Target, a bacterial dinitrogenase iron-molybdenum cofactor biosynthesis protein: MKVCISSVGNNLDSAVDPRFGRCAFFLIVDSETGQFEAIANPGANFGGGAGIAAAQLVASRGVKAVISGNFGPNAFGVLQSAGIKIYPGALNMTAKQALLALKEDKLQETSQPSGPNYMGMPGGMPRGGGLGRGGWWNRPRR

Starting design, a 79-residue minibinder: QERRGPALMISRFPNGTVGEESPDVEEIRRAFREVPESERPVTVFLFLGEDVPPHIYRVRDEADFERVVEEYRRELRQQ

Computed backbone of the complex, before any changes:
């Protein structure tokens, strides 16, 4: 799957940039092959709207997951609306280490909606099989 | 004196052409009306500031859009 990692540099040995919206580079990585593309963040120096612009860019690239340190509420909202899994807290590691941590299930996804028009999630799970919430979870074959 | 208030953005995830933020409701309404019915509902964002979560709406028809406008105007008054 395609994974975006915010990075201070243009390769997988670079440190994760803790700021999603103002990172230096987005690394778009195929998690199965390790092939990647580095995109210089055009919004790194925006006065405002950097998080929105970053989230729109990442969403337009068909990314399924994003790894960074911190996500502002606007970036979070756009990414979540696009169905992109969000992994904050990837600090003090390289992009390669962050990718490995994701593959080893060592990063914690945030699924907490923000804002009043997030109604809570049906069944509480984003995946089709959703469990543990009010009986009828997302079990399409039931 | 620049843009200090709420702004709207329309997007058509996952096939999305993403729009830019705009405080101009009529610009966003025009963009919504150009979306074929077969590609609706669309997502409309109401951004309230850098540190405030956006409001997010699924908009299928004019009635849905007018509810977004009502909310936008309410937020504008609560500056």
């Amino acid at each position: 799957m395609k994974v975006c990692i915010s990075s201070v540099g243009n390769n997988l040995d670079s440190a994760v940039d803790p700021r999603f919206g103002r990172c230096a580079f987005f690394l778009i990585v195929d998690s199965e092959t390790g092939q990647f593309e580095a995109i210089a963040n055009p919004g790194a120096n925006f006065g405002g709207g950097a998080g929105i612009a970053a989230a729109q860019l990442v969403a337009s690239r068909g990314v399924k997951a994003v790894i960074s340190g911190n996500f502002g509420p606007n970036a979070f909202g756009v990414l979540q609306s696009a169905g992109i899994k969000i992994y904050p807290g990837a600090l003090n590691m390289t992009a390669k280490q962050a990718l490995l941590a994701l593959k080893e299930d060592k990063l914690q996804e945030t699924s907490q909606p923000s804002g009043p028009n997030y109604m809570g999630m049906p069944g509480g799970m984003p995946r089709g099989g959703g469990l543990g919430r009010g009986g009828w979870w997302n079990r399409p074959r039931r | 004196q620049e843009r200090r208030g709420p702004a709207l953005m329309i997007s058509r995830f996952p096939n999305g052409t993403v729009g830019e933020e705009s405080p101009d409701v009529e610009e966003i309404r025009r963009a919504f009306r150009e979306v074929p019915e077969s590609e609706r509902p669309v997502t409309v964002f109401l951004f309230l500031g850098e540190d405030v979560p956006p409001h997010i709406y699924r908009v299928r028809d004019e009635a849905d859009f007018e509810r977004v406008v009502e909310e936008y105007r309410r937020e504008l008054r609560q500056q």

The site on the target comprises helical residues A50, I52, Q56, A59, S60, P73, N74, G77, V78, S81 and A82, along with loop residues R22, F46, G47, G48, G49 and L131. All structures and outcomes here are computed predictions, and none comes from an experiment.

## Variant 1

Changing F to M at position 13 is predicted to diminish binding. In the starting design, this loop phenylalanine rests against target A59, S81 and A82. With methionine the binder cannot be placed reliably, perhaps because a flexible chain covers these small residues less well than a flat ring. The starting design remains the current lead.

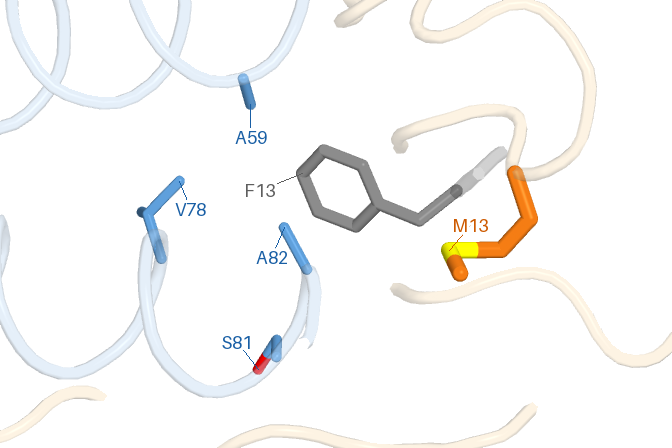
F to M at position 13 near target A59, V78, S81 and A82, with the old side chain gray, the new one orange and target residues blue. Only one of the repeated predictions is pictured each time, with dashes for its possible hydrogen bonds; the text goes by what most predictions agree on, which may be fewer bonds.

## Variant 2

With V to L at position 18 and I to W at position 56, the variant badly underperforms in silico. Binder V18, in a loop, lies against target Q56, and binder I56, on the fourth strand, against target G77. No dependable pose emerges with the larger side chains. Crowding is plausible, though either change could be responsible, and both are dropped.

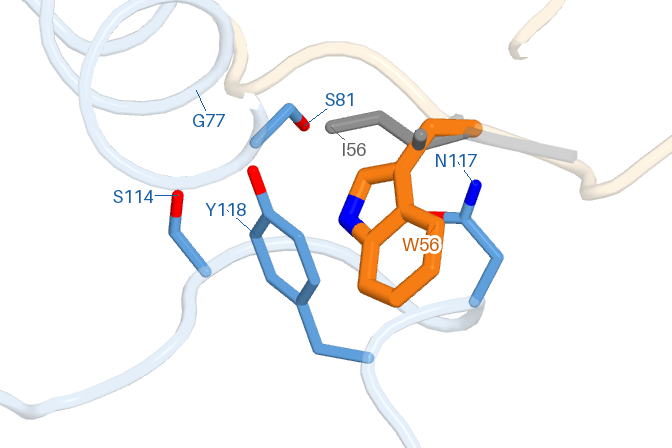
I to W at position 56, overlaid on the earlier pose near target G77, S81 and Y118.

## Variant 3

Here F to R at position 13 comes with Y to R at position 57, and the modelled interaction gets much weaker. The binder's placement becomes uncertain, and neither change is kept. Strand residue Y57 has no regular target contact, whereas F13 covers a largely nonpolar patch that offers arginine no opposite charge. That fits the methionine result, but the change at 57 may also disturb the binder's sheet.

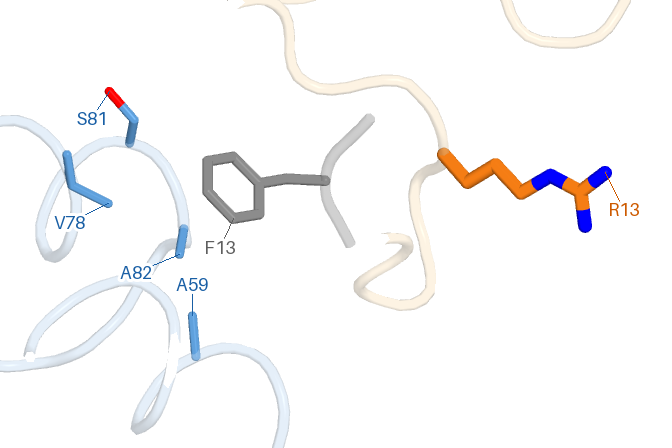
F to R at position 13, overlaid on the earlier pose near target A59, S81 and A82.

## Variant 4

Combining R to L at position 3 with R to K at position 58 is expected to help. Neither arginine holds a lasting target contact. In the shifted pose, L3 in the N-terminal loop grazes target G48 and G49, while strand residue K58 stays out of the interface. An uncharged side chain may sit more easily beside this glycine-rich loop, although so faint a contact explains little. This variant becomes the current lead.

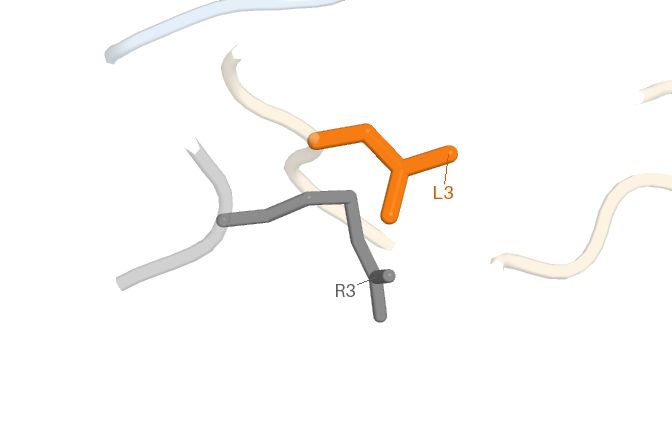
R to L at position 3, with the old binder overlaid on the new pose.

## Variant 5

R to D at position 4, together with R to M at position 67, leaves predicted binding about the same. These positions, in the N-terminal loop and second helix, make no consistent target contact before or after. The pose moves, but even a charge reversal has little net effect. The current lead stays.

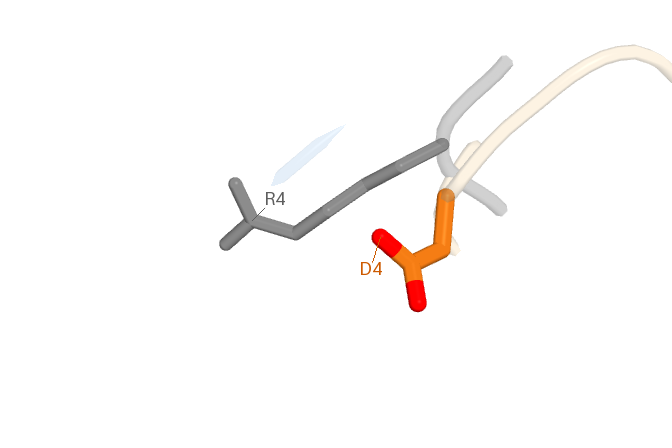
R to D at position 4, with the old binder overlaid on the new pose.

## Variant 6

For Q to N at position 79, the modelled interaction is essentially unchanged. This is the binder's last residue, and neither amide engages the target persistently, despite a shift in pose. The change is not retained.

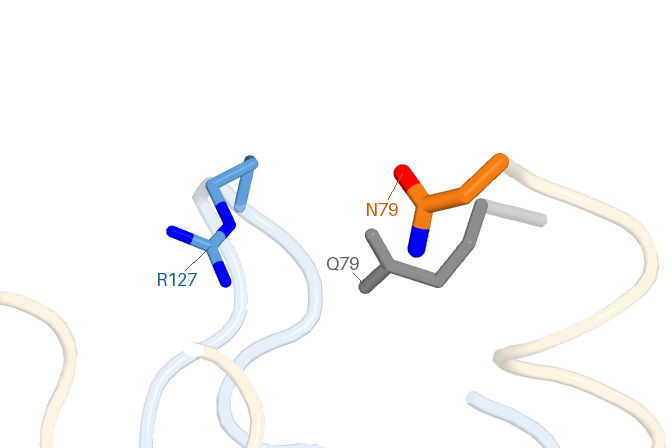
Q to N at position 79, shown with target R127.

## Variant 7

A variant with R to H at position 67 and Q to E at position 79 performs on a par with the current lead in silico. The pose shifts, yet both positions remain outside the interface, so the more negative charge has no apparent partner. Neither change goes forward.

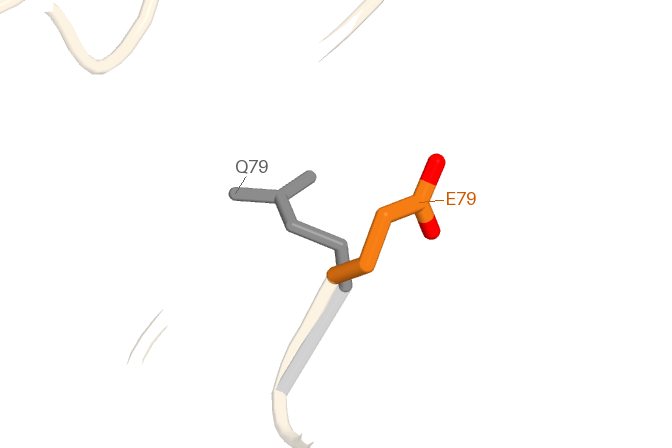
Q to E at position 79, with the old binder overlaid on the new pose.

## Variant 8

F to T at position 45 plus R to F at position 67 is predicted to diminish binding sharply. F45, on the third strand, leans on target V78 and S81, and the variant has no trustworthy pose. Threonine is probably too short to replace that ring. Position 67 tolerates methionine and histidine, which points toward the change at 45 without isolating it. Both are discarded.

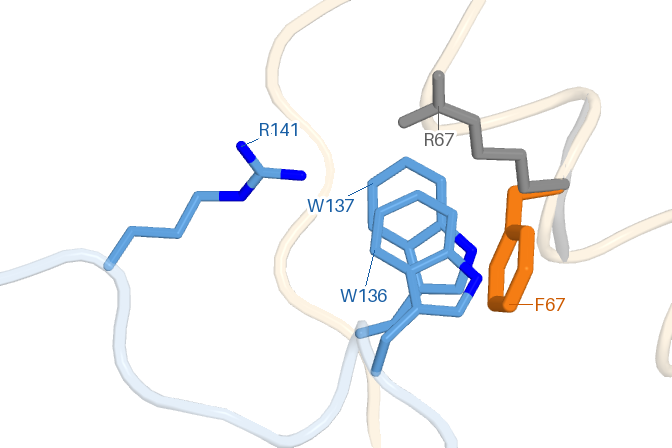
R to F at position 67, overlaid on the earlier pose near target W136, W137 and R141.

## Variant 9

Pairing E to D at position 2 with E to K at position 50 is expected to hurt considerably. In the current lead, binder E2 only brushes target G47 and G48, while loop residue E50 sits against G48 and hydrogen-bonds to the backbone of target G49. The variant cannot be positioned with confidence and is set aside. Lysine cannot accept a hydrogen bond as glutamate does, making it the likelier cause, though the shorter acid at 2 may contribute.

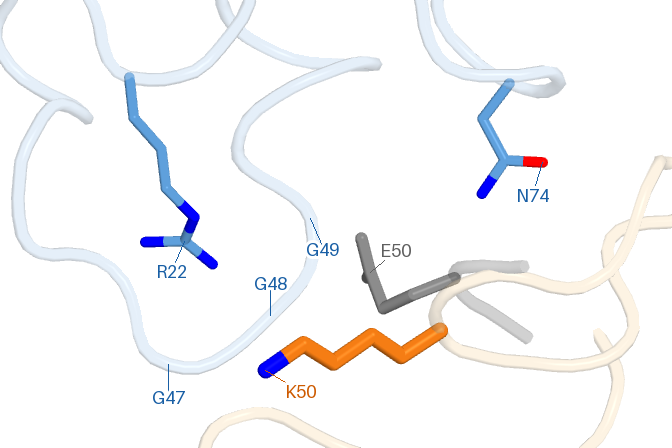
E to K at position 50 near target R22, G47, G48, G49 and N74.

## Variant 10

With E to S at position 21, the modelled interaction gets stronger. The glutamate, on the second strand, by now only skims target I52 and Q56, and serine makes no sustained contact. The pose shifts, and binder L3 gains a backbone-to-backbone hydrogen bond with target G48. Removing a long, charged side chain beside nonpolar I52 may let the binder settle better. This is the new current lead.

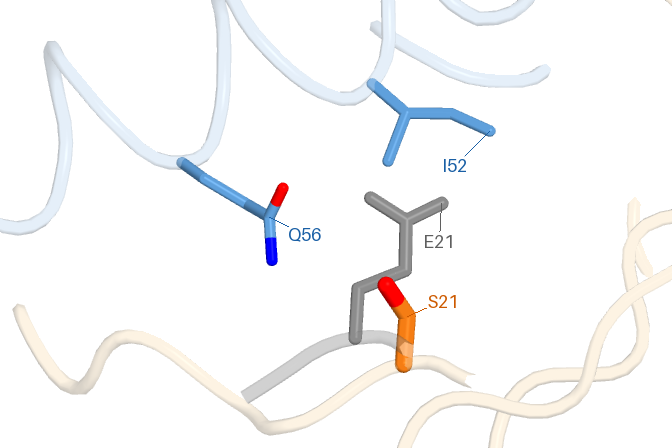
E to S at position 21 beside target I52 and Q56.

## Variant 11

Changing E to P at position 2 gives a variant that underperforms in silico. In the current lead, E2 lies against target F46 and hydrogen-bonds to the backbone of G47. Proline merely grazes G47 and G48. As the pose moves, binder L3 loses its bond to G48 and V18 leaves target Q56, although binder P53 reaches target Y118. Proline has no polar side chain and restricts the backbone, which probably unseats the N-terminal loop. E2 stays.

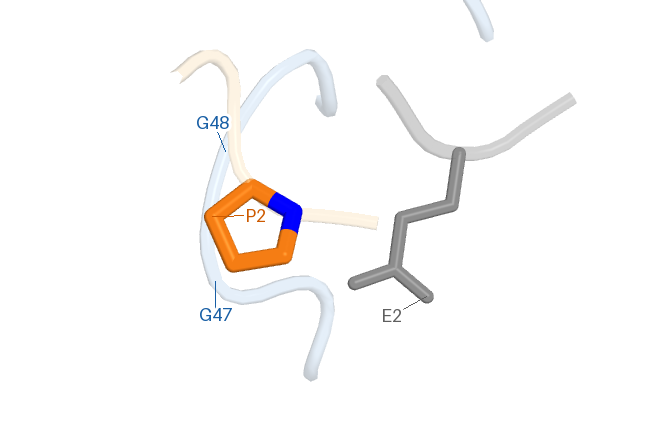
P in place of E at position 2 near target G47 and G48, with the old binder overlaid on the new pose.

## Variant 12

F to Q at position 47 is expected to hurt a great deal. This third-strand phenylalanine spans target I52, N74 and V78, and with glutamine no credible pose is found. A polar amide is likely a poor substitute for a ring between two hydrophobic side chains. The current lead keeps F47.

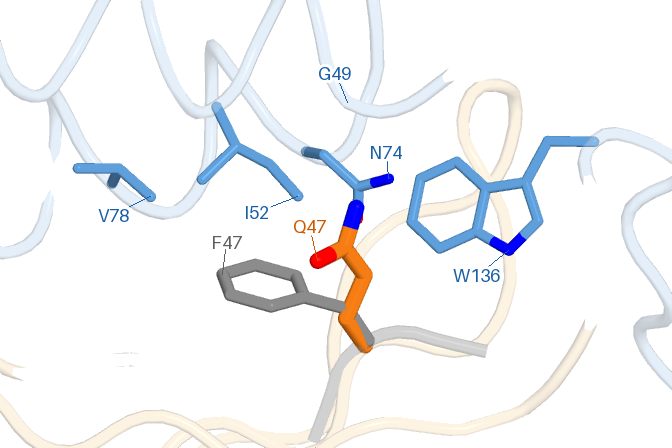
F to Q at position 47, overlaid on the earlier pose near target I52, N74 and V78.

## Variant 13

After L to R at position 3 and E to R at position 75, the modelled interaction gets weaker. Helix position 75 is away from the interface in both designs. Position 3 loses its backbone bond with target G48, and in the altered pose binder E2 also lets go of target F46 and G47. Arginine has the same backbone groups as leucine, so it may act by changing how the loop lies, consistent with variant 4. Neither change is kept.

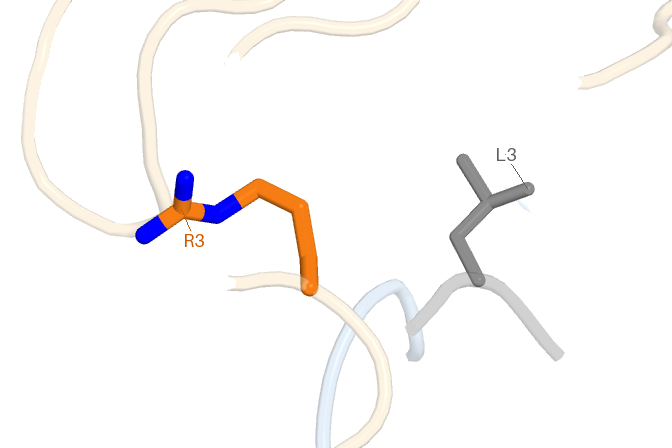
L to R at position 3, with the old binder overlaid on the new pose.

## Variant 14

G to F at position 5, made with L to I at position 46, is predicted to boost binding greatly. Glycine makes no stable target contact, whereas the new ring nestles against target G48 and I52. Strand position 46 stays off the target with either residue, and binder V18 loses contact with target Q56 as the pose adjusts. The added hydrophobic cover is the likeliest explanation, though I46 could contribute through the fold. Both changes enter the current lead.

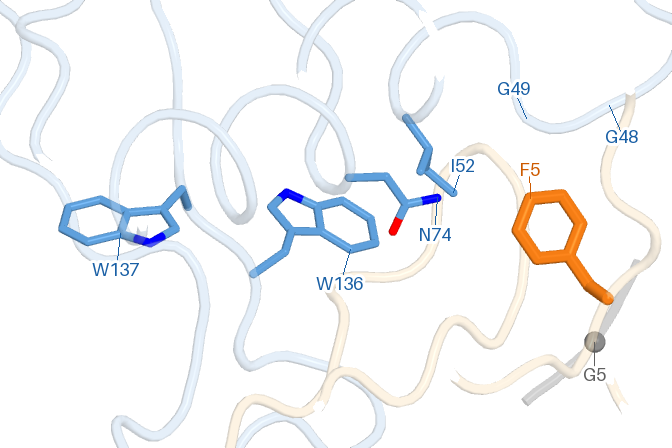
G to F at position 5 near target G48, G49, I52 and N74.

## Variant 15

The combination of G to S at position 49 and E to M at position 50 is predicted to diminish binding. Binder S49 preserves the backbone hydrogen bond to target N74. E50, however, now forms a salt bridge with target R22 alongside its contacts with target G48 and G49, and methionine only brushes R22, G47, G48, P73 and N74. The pose shifts, and binder P54 loses target P73. As in variant 9, removing the carboxylate is the probable cost, though serine may also strain the loop. The current lead stands.

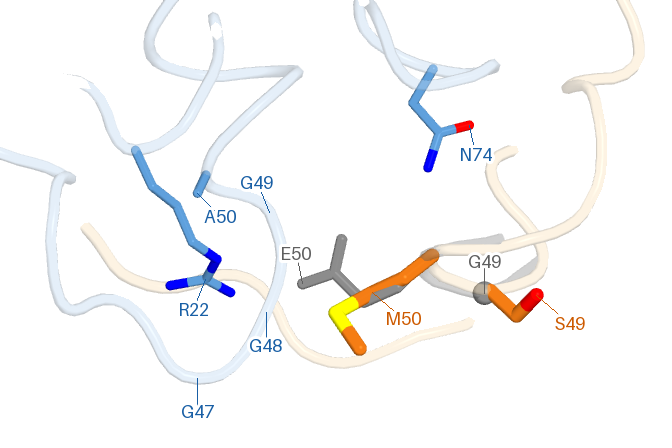
G to S at position 49 and E to M at position 50 near target R22, G48, G49 and N74.

## Variant 16

With I to Q at position 56 and D to F at position 64, the variant underperforms in silico. Binder I56 fits against target G77, but glutamine makes only glancing contact with G77 and Y118. Helix position 64 stays clear of the target. In the new pose, binder L3, V18 and F45 gain contacts with target I52, Q56 and G77 respectively, while binder P54 loses target N74. Together with variant 2, this suggests that a compact hydrophobe suits position 56, although neither variant tests it alone. Both changes are dropped.

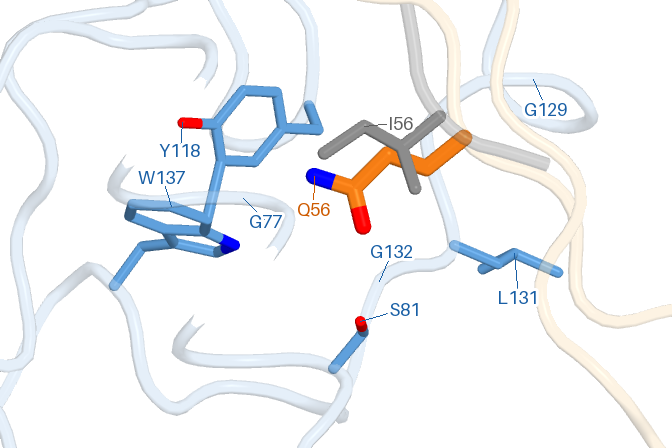
I to Q at position 56 near target G77, S81 and Y118.

## The final design

The best design overall is variant 14: QELRFPALMISRFPNGTVGESSPDVEEIRRAFREVPESERPVTVFIFLGEDVPPHIYKVRDEADFERVVEEYRRELRQQ

It carries R to L at position 3, G to F at position 5, E to S at position 21, L to I at position 46 and R to K at position 58. It far outperforms the starting design in silico, and its interface is predicted with confidence.

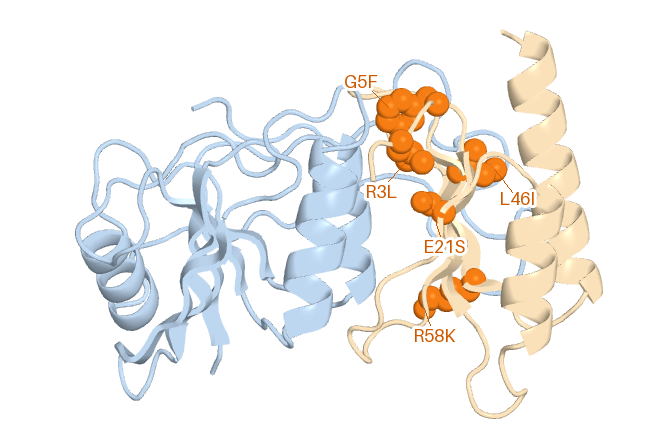
The final complex, with the target pale blue, the binder pale orange and side chains that differ from the start as orange spheres.

## What this target wants

The predictions favor aromatic rings over the target's nonpolar surface: binder F5 on G48 and I52, F47 across I52, N74 and V78, F45 on V78 and S81, and F13 on V78, S81 and A82. Only positions 13 and 47 are tested singly. Other nonpolar side chains complete the cover, with binder M9 on target Q56 and V78, P54 on P73 and N74, and I56 on G77.

The target's glycine-rich loop appears to want hydrogen-bond partners. Binder E2 bonds to the G47 backbone, L3 pairs its backbone with G48, and E50 bonds to the G49 backbone while bridging to R22. The backbones of binder G16, G19 and G49 bond to target S60, Q56 and N74 respectively. At position 21, serine is favored over glutamate.

The predictions argue against replacing the interface rings with flexible or polar residues, putting proline at 2 or arginine at 3, removing the acid at 50, and placing a bulky or polar residue at 56. The changes tried at 4 and 79, and methionine or histidine at 67, make little computed difference.